# Design review: a minibinder against cytidine deaminase

Target, cytidine deaminase from the Terrabacteria group (possibly one domain of it): MILSSEKHEFLIQAAKVAAESAYAPYSNYFVGAAILTESGEIFTGCNIENRVLGGSICAERTAIVKAVSEGHRKFQAIAVHCKNNEGWPCGVCRQFIAEFGLETQIIVESDNKKLVVKKISELLPEKPVGVTT

Starting binder, 68 residues: NIKRKFKRFIRKNLKGVSKKEIKKLWKKFEKFLKKLKKKGKKLTKEDFEKEIIKLMLKFRGGVIRINQ

Co-folded model of the target and the binder:
């Protein structure tokens, strides 16, 4: 399904609302995410940092965990917003998003305030050489 | 006017929002507008949309449904 540009705008605004709740005292990177289910529900999440940064939870996973915990398995899009930065997901979050489908759209606001939309499949590395699984 | 734009934004983007709910949301949005005015701040398009979404998320317990 192809989302309209107006729905992309709505989703990024929801991500911006979510970023207001971020707990990021160590990096000051305040990130919010909004994921749209196949059935039209939006779940939001924000990043939650820990002193042990490996224990931190990204905004994308927060939103996905909420949606999956309510029984959702298929998603149309996820918008990600980082205050004062482009909000492209990190590698772990990309794999987490990809687990639920390679066609999921990633929506990010560029430095010039335009939306960039890519499928999660476009953000994954090529298959590593020598991997058989 | 702003109230008309408010109702249009909700009806365009959100599923299943009744006239009664729109009235309640408008009262809360109006309080937000008064706070902006007291602080000498102008209403941007971004703040307009963000506040409506925030109010809807709060009203619906953290999950909102959009028109498809």

The site combines a target helix, bearing Phe10, Gln13, Ala14 and Val17, with a strand edge around Gly40 and Ile42. The binder lays its third helix against the target helix, pairs a short C-terminal strand with that edge, and reaches target Glu6 and Phe10 from its first helix. Every structure and binding outcome described here is computed rather than measured.

## 1. Glu46→Trp + Gln68→Arg

Predicted binding is greatly reduced relative to the starting design, which remains the current lead. Binder Glu46 ordinarily forms a salt bridge with target Lys16, while binder Gln68 hydrogen-bonds to target Lys7 and Glu38. The variant cannot be placed reliably, and the damage cannot be assigned to either substitution.

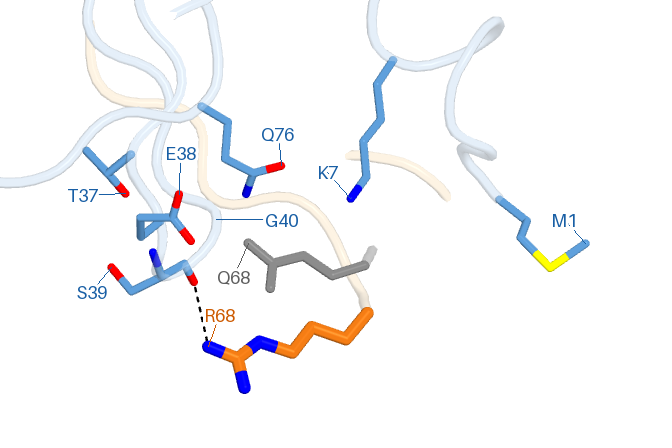
Gln68→Arg near target Lys7, Glu38 and Gly40, with the old side chain gray, the new one orange and target residues blue. These views use one predicted model apiece and draw its polar contacts as dashes; a bond that most other predictions lack is treated as absent in the text.

## 2. Glu46→Arg + Ile66→Asn

This pair is predicted to be very harmful. Binder Arg46 finds salt bridges with target Glu9 and Glu109, but brings its positive charge close to target Lys16. Binder Asn66 loses the isoleucine's packing against target Lys7, Phe10, Leu36 and Ile42, along with the backbone hydrogen bond to Gly40. Both charge repulsion and lost nonpolar contact may contribute.

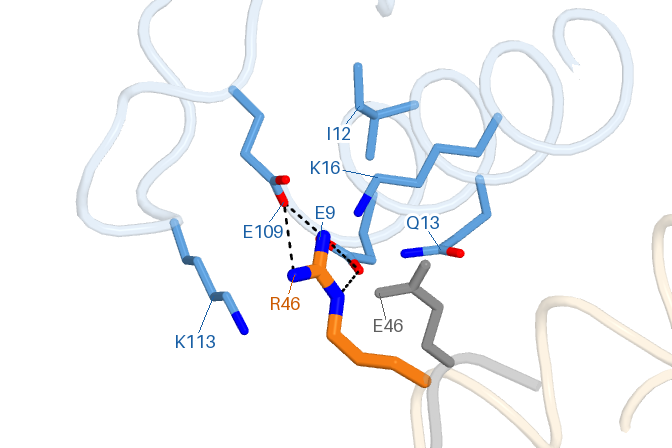
Glu46→Arg with target Glu9, Lys16 and Glu109.

## 3. Lys12→Ala + Ile53→Met

Together these sharply reduce predicted binding. Alanine removes the salt bridge from binder position 12 to target Glu6. Methionine touches the same target residues as isoleucine (Phe10, Gln13, Ala14 and Val17), but binder Glu46 and Lys50 lose hold of target Lys16. The helix may sit differently, though neither substitution is tested alone.

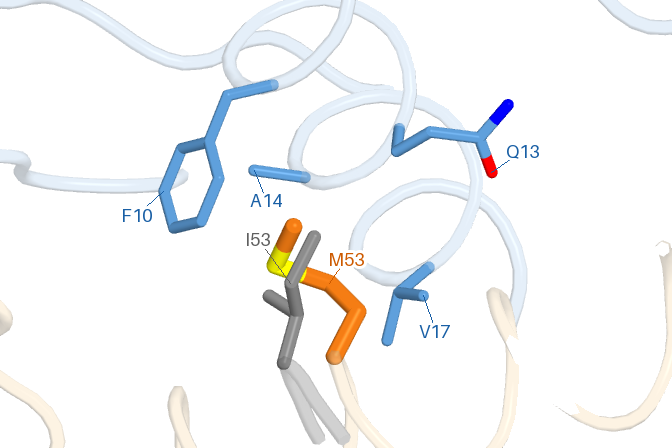
Ile53→Met with target Phe10, Gln13, Ala14 and Val17.

## 4. Glu49→Gln + Ile53→Glu

Predicted binding is severely reduced, and no dependable bound arrangement emerges. In the current lead, Glu49 only grazes target Gln13, whereas Ile53 covers the largely nonpolar face of the target helix. Burying a carboxylate there is a plausible cause, although the paired change leaves this unproven.

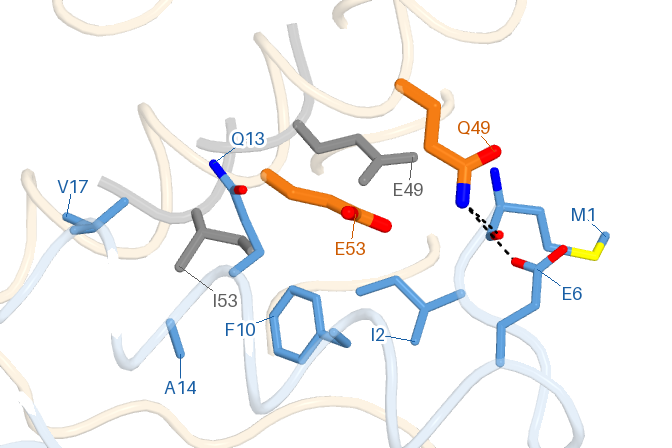
Glu49→Gln + Ile53→Glu with target Phe10, Gln13, Ala14 and Val17.

## 5. Val63→Ile

This substitution is predicted to be highly harmful. Binder Val63 rests against target Glu41 and Phe43, while isoleucine keeps no consistent contact, and packing along the binder's third helix also shifts. A single added methylene has a large effect, suggesting that this loop position needs a close fit.

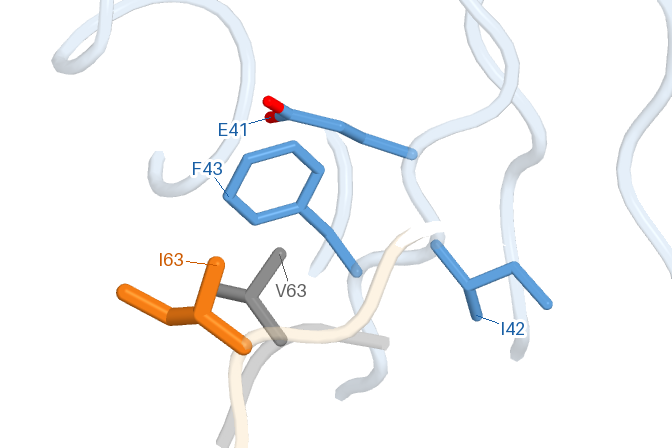
Val63→Ile with target Glu41, Ile42 and Phe43.

## 6. Ile66→Leu

Predicted binding is reduced. Leucine retains the packing against target Lys7, Phe10, Leu36 and Ile42 and the backbone bond to Gly40, so the contacts do not explain the loss. Isoleucine's β-branched shape generally favors strands, which may matter here.

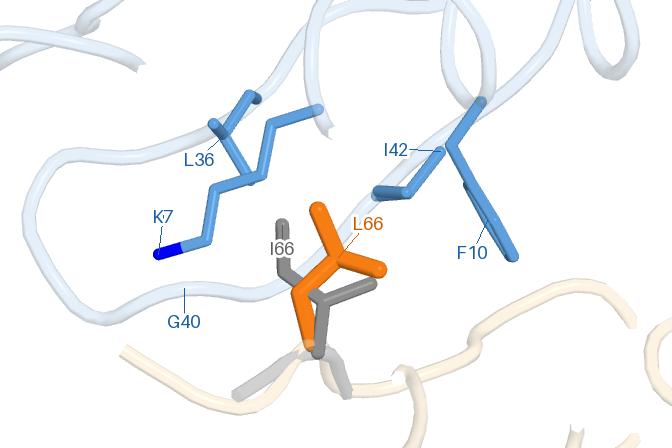
Ile66→Leu with target Lys7, Phe10, Leu36, Gly40 and Ile42.

## 7. Arg65→Leu

The change is predicted to be harmless, and the current lead stays as it is. Leucine gives up the salt bridge to target Glu41 but lies against Gly40 and Glu41, while binder Gln68 gains hydrogen bonds to target Ser39 and Gln76. The salt bridge appears either dispensable or offset by these gains.

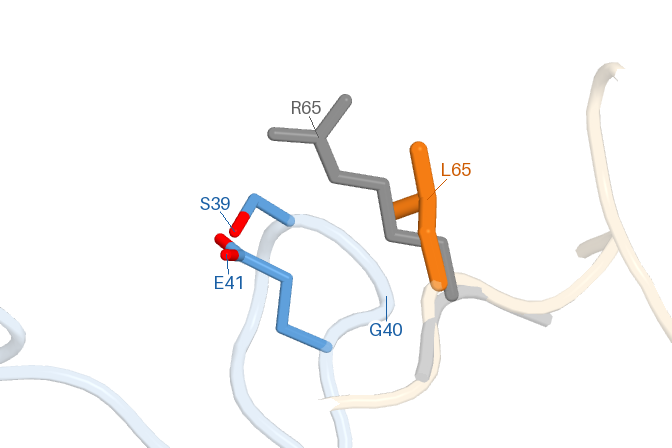
Arg65→Leu with target Ser39, Gly40 and Glu41.

## 8. Ile64→Arg

Arginine here greatly reduces predicted binding. Binder Ile64 nestles against target Phe10 and Ile42 and pairs its backbone with the latter. The variant has no trustworthy placement, probably because a long, charged side chain suits this hydrophobic patch poorly.

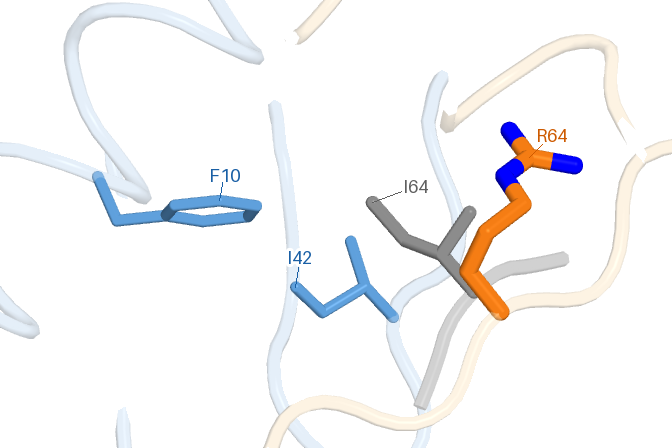
Ile64→Arg with target Phe10 and Ile42.

## 9. Ile64→Phe

Predicted binding is again greatly reduced. Phenylalanine keeps the isoleucine's partners and backbone bond, but other contacts rearrange. Despite gains at binder Leu57 and Gly62, binder Lys50, Val63 and Gln68 lose contacts with target Lys16, Glu41 and Lys7, respectively. Taken with the arginine result, this suggests that position 64 needs a compact shape as well as nonpolar character.

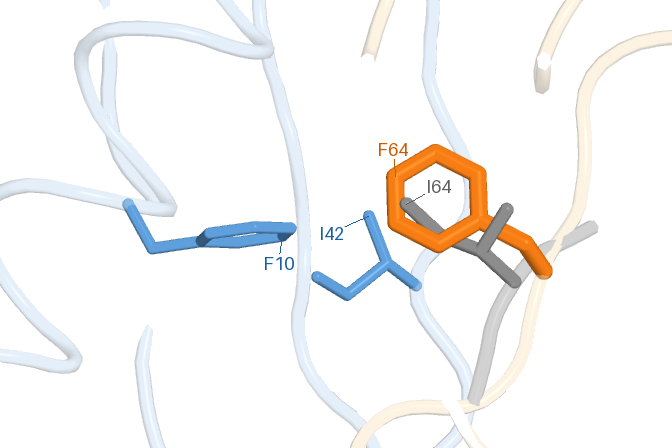
Ile64→Phe with target Phe10 and Ile42.

## 10. Lys12→Arg + Asn13→His

Predicted binding is improved, and this design becomes the current lead. Binder Arg12 keeps the salt bridge to target Glu6 and adds packing against it. Binder His13 preserves the contact with target Phe10 while also touching and hydrogen-bonding to Glu6. Farther away, hydrogen bonds appear from binder Glu49 to target Gln13, and from binder Gln68 to target Ser39 and Gln76. Fuller coverage of the start of the target helix may explain the gain, which belongs to the pair jointly.

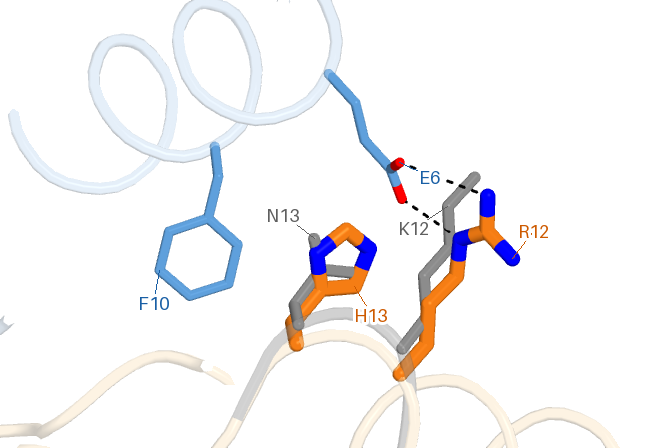
Lys12→Arg + Asn13→His with target Glu6 and Phe10.

## 11. Gly62→Lys + Gln68→Lys

Against the new lead, the two lysines are predicted to be very harmful. Binder Gln68 hydrogen-bonds to target Gln76 and the backbone of Glu38 and Ser39; its replacement merely brushes target Lys7. Binder position 62 makes little contact either way. The lost amide bonds, the loss of glycine's flexibility, or both could be responsible.

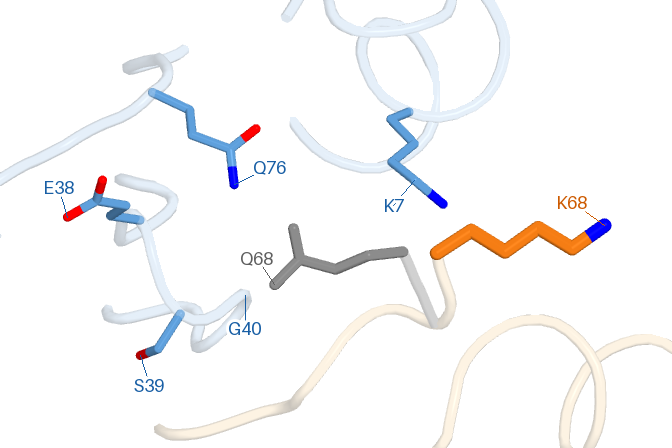
Gln68→Lys with target Lys7, Glu38, Ser39 and Gln76.

## 12. Phe9→Leu + Val63→Phe

Predicted binding is reduced by a wide margin, and the binder's placement becomes uncertain. In the current lead, Phe9 meets target Phe10, and Val63 meets target Glu41 and Phe43. Excess bulk at position 63 would agree with design 5, but losing the aromatic ring at position 9 may also count.

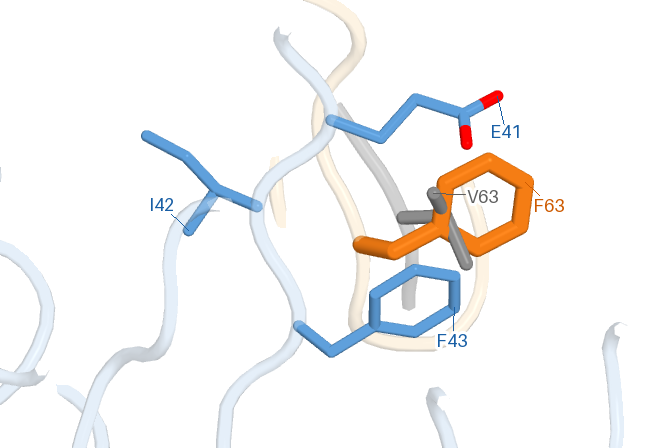
Val63→Phe with target Glu41, Ile42 and Phe43.

## 13. Arg12→Tyr

Predicted binding is essentially unchanged, so arginine stays. Tyrosine still leans on target Glu6 without a salt bridge, and binder Glu49 loses its hydrogen bond to target Gln13. A positive charge at binder position 12 therefore seems unnecessary in this background.

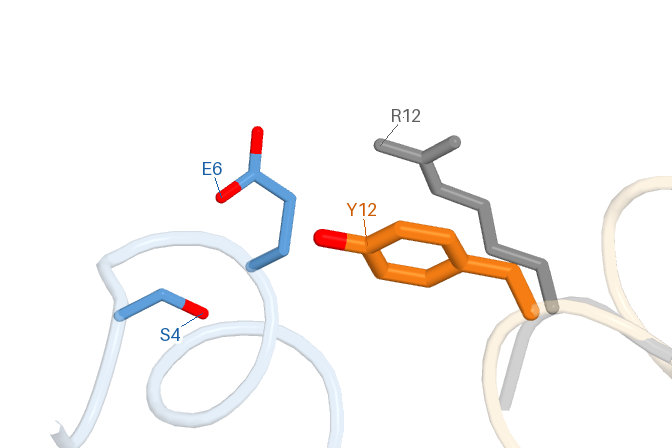
Arg12→Tyr with target Ser4 and Glu6.

## 14. Glu46→Asp

The shorter acid is predicted to be harmless, but is not carried forward. Aspartate maintains the salt bridge with target Lys16 and adds a hydrogen bond to target Gln13. With the negative charge preserved, either length appears to serve.

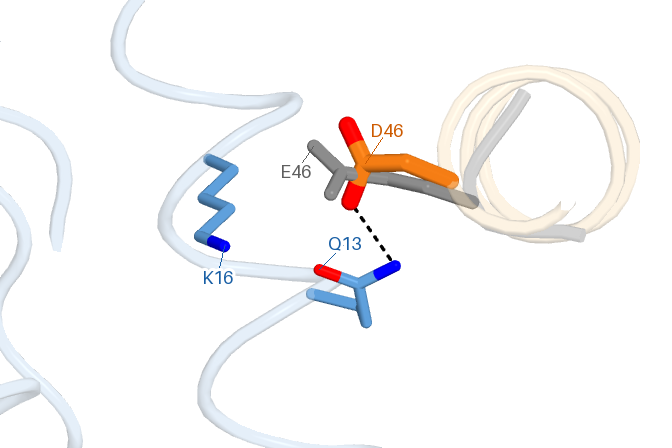
Glu46→Asp with target Gln13 and Lys16.

## 15. Arg65→Lys

This exchange strongly reduces predicted binding. In the current lead, Arg65 only skims the target, whereas lysine hydrogen-bonds to the backbone of target Ser39 and contacts Gly40 and Glu41. Elsewhere, binder Leu57 gains packing, but binder Glu49, Ile53 and Val63 lose contacts with target Gln13, Val17 and Glu41, respectively. Since leucine is tolerated in design 7, this wider rearrangement is a likelier cause than a strict need for arginine.

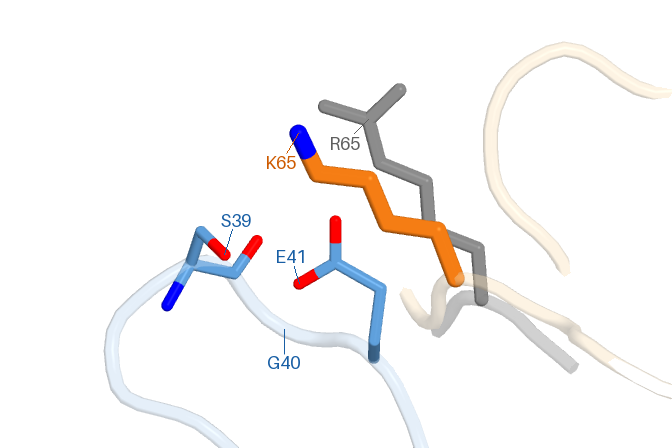
Arg65→Lys with target Ser39, Gly40 and Glu41.

## 16. Glu49→Leu

Leucine is predicted to be helpful and joins the current lead. It trades a hydrogen bond to target Gln13 for packing against that residue, plausibly extending the nonpolar surface beside binder Ile53. Binder Glu46 also gains packing with target Gln13, as does binder Ile66 with target Gly40. The improvement comes even though target Glu6 loses its salt bridge to binder Arg12 and its packing with binder Arg12 and His13.

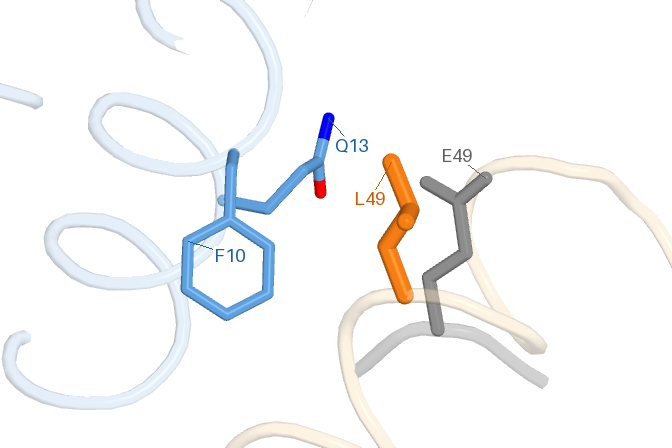
Glu49→Leu with target Phe10 and Gln13.

## The resulting binder

Design 16 is the best overall, carrying Lys12→Arg + Asn13→His + Glu49→Leu. Its predicted binding is greatly improved over the start, and its interface is modelled with confidence.

Final sequence: NIKRKFKRFIRRHLKGVSKKEIKKLWKKFEKFLKKLKKKGKKLTKEDFLKEIIKLMLKFRGGVIRINQ

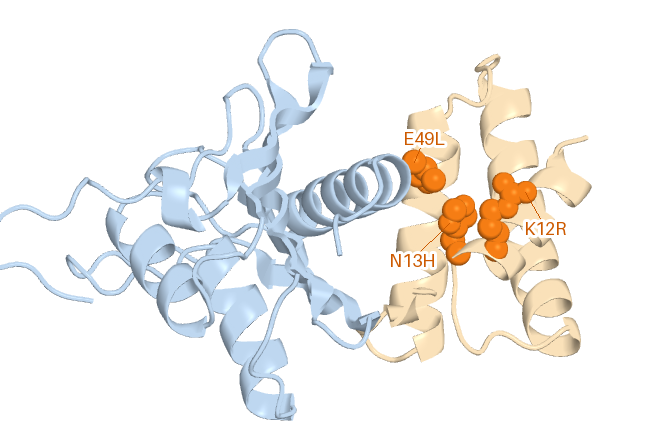
The whole final complex, with the target pale blue, the binder pale orange and the side chains that differ from the start as orange spheres.

## What this target wants from a binder

The predictions favor a closely fitted hydrophobic center around target Phe10, with binder Ile53 on the target helix and binder Ile64 and Ile66 on a strand paired with target Ile42 and Gly40. Binder Phe9 and Leu14 also contact that ring, while Val63 fits against target Glu41 and Phe43. Shape appears to matter, because even nonpolar replacements at binder positions 63, 64 and 66 each reduce predicted binding.

Around this center, the favored binder has leucine at 49 against target Gln13, either acid at 46 facing target Lys16, and glutamine at 68 bonding to target Glu38 and Gln76. Binder Lys50 and Lys54 cover target Val17 but are not varied. Binder Arg12 and His13 are predicted to help as a pair, although salt bridges from positions 12 and 65 seem optional.

The predictions argue against added bulk at binder positions 63 and 64, arginine at 64 and lysine at 65. Evidence from paired substitutions alone also discourages replacing Ile53 or Gln68, removing the acid at 46, or making 66 polar. A conservative substitution should never be assumed safe on this surface.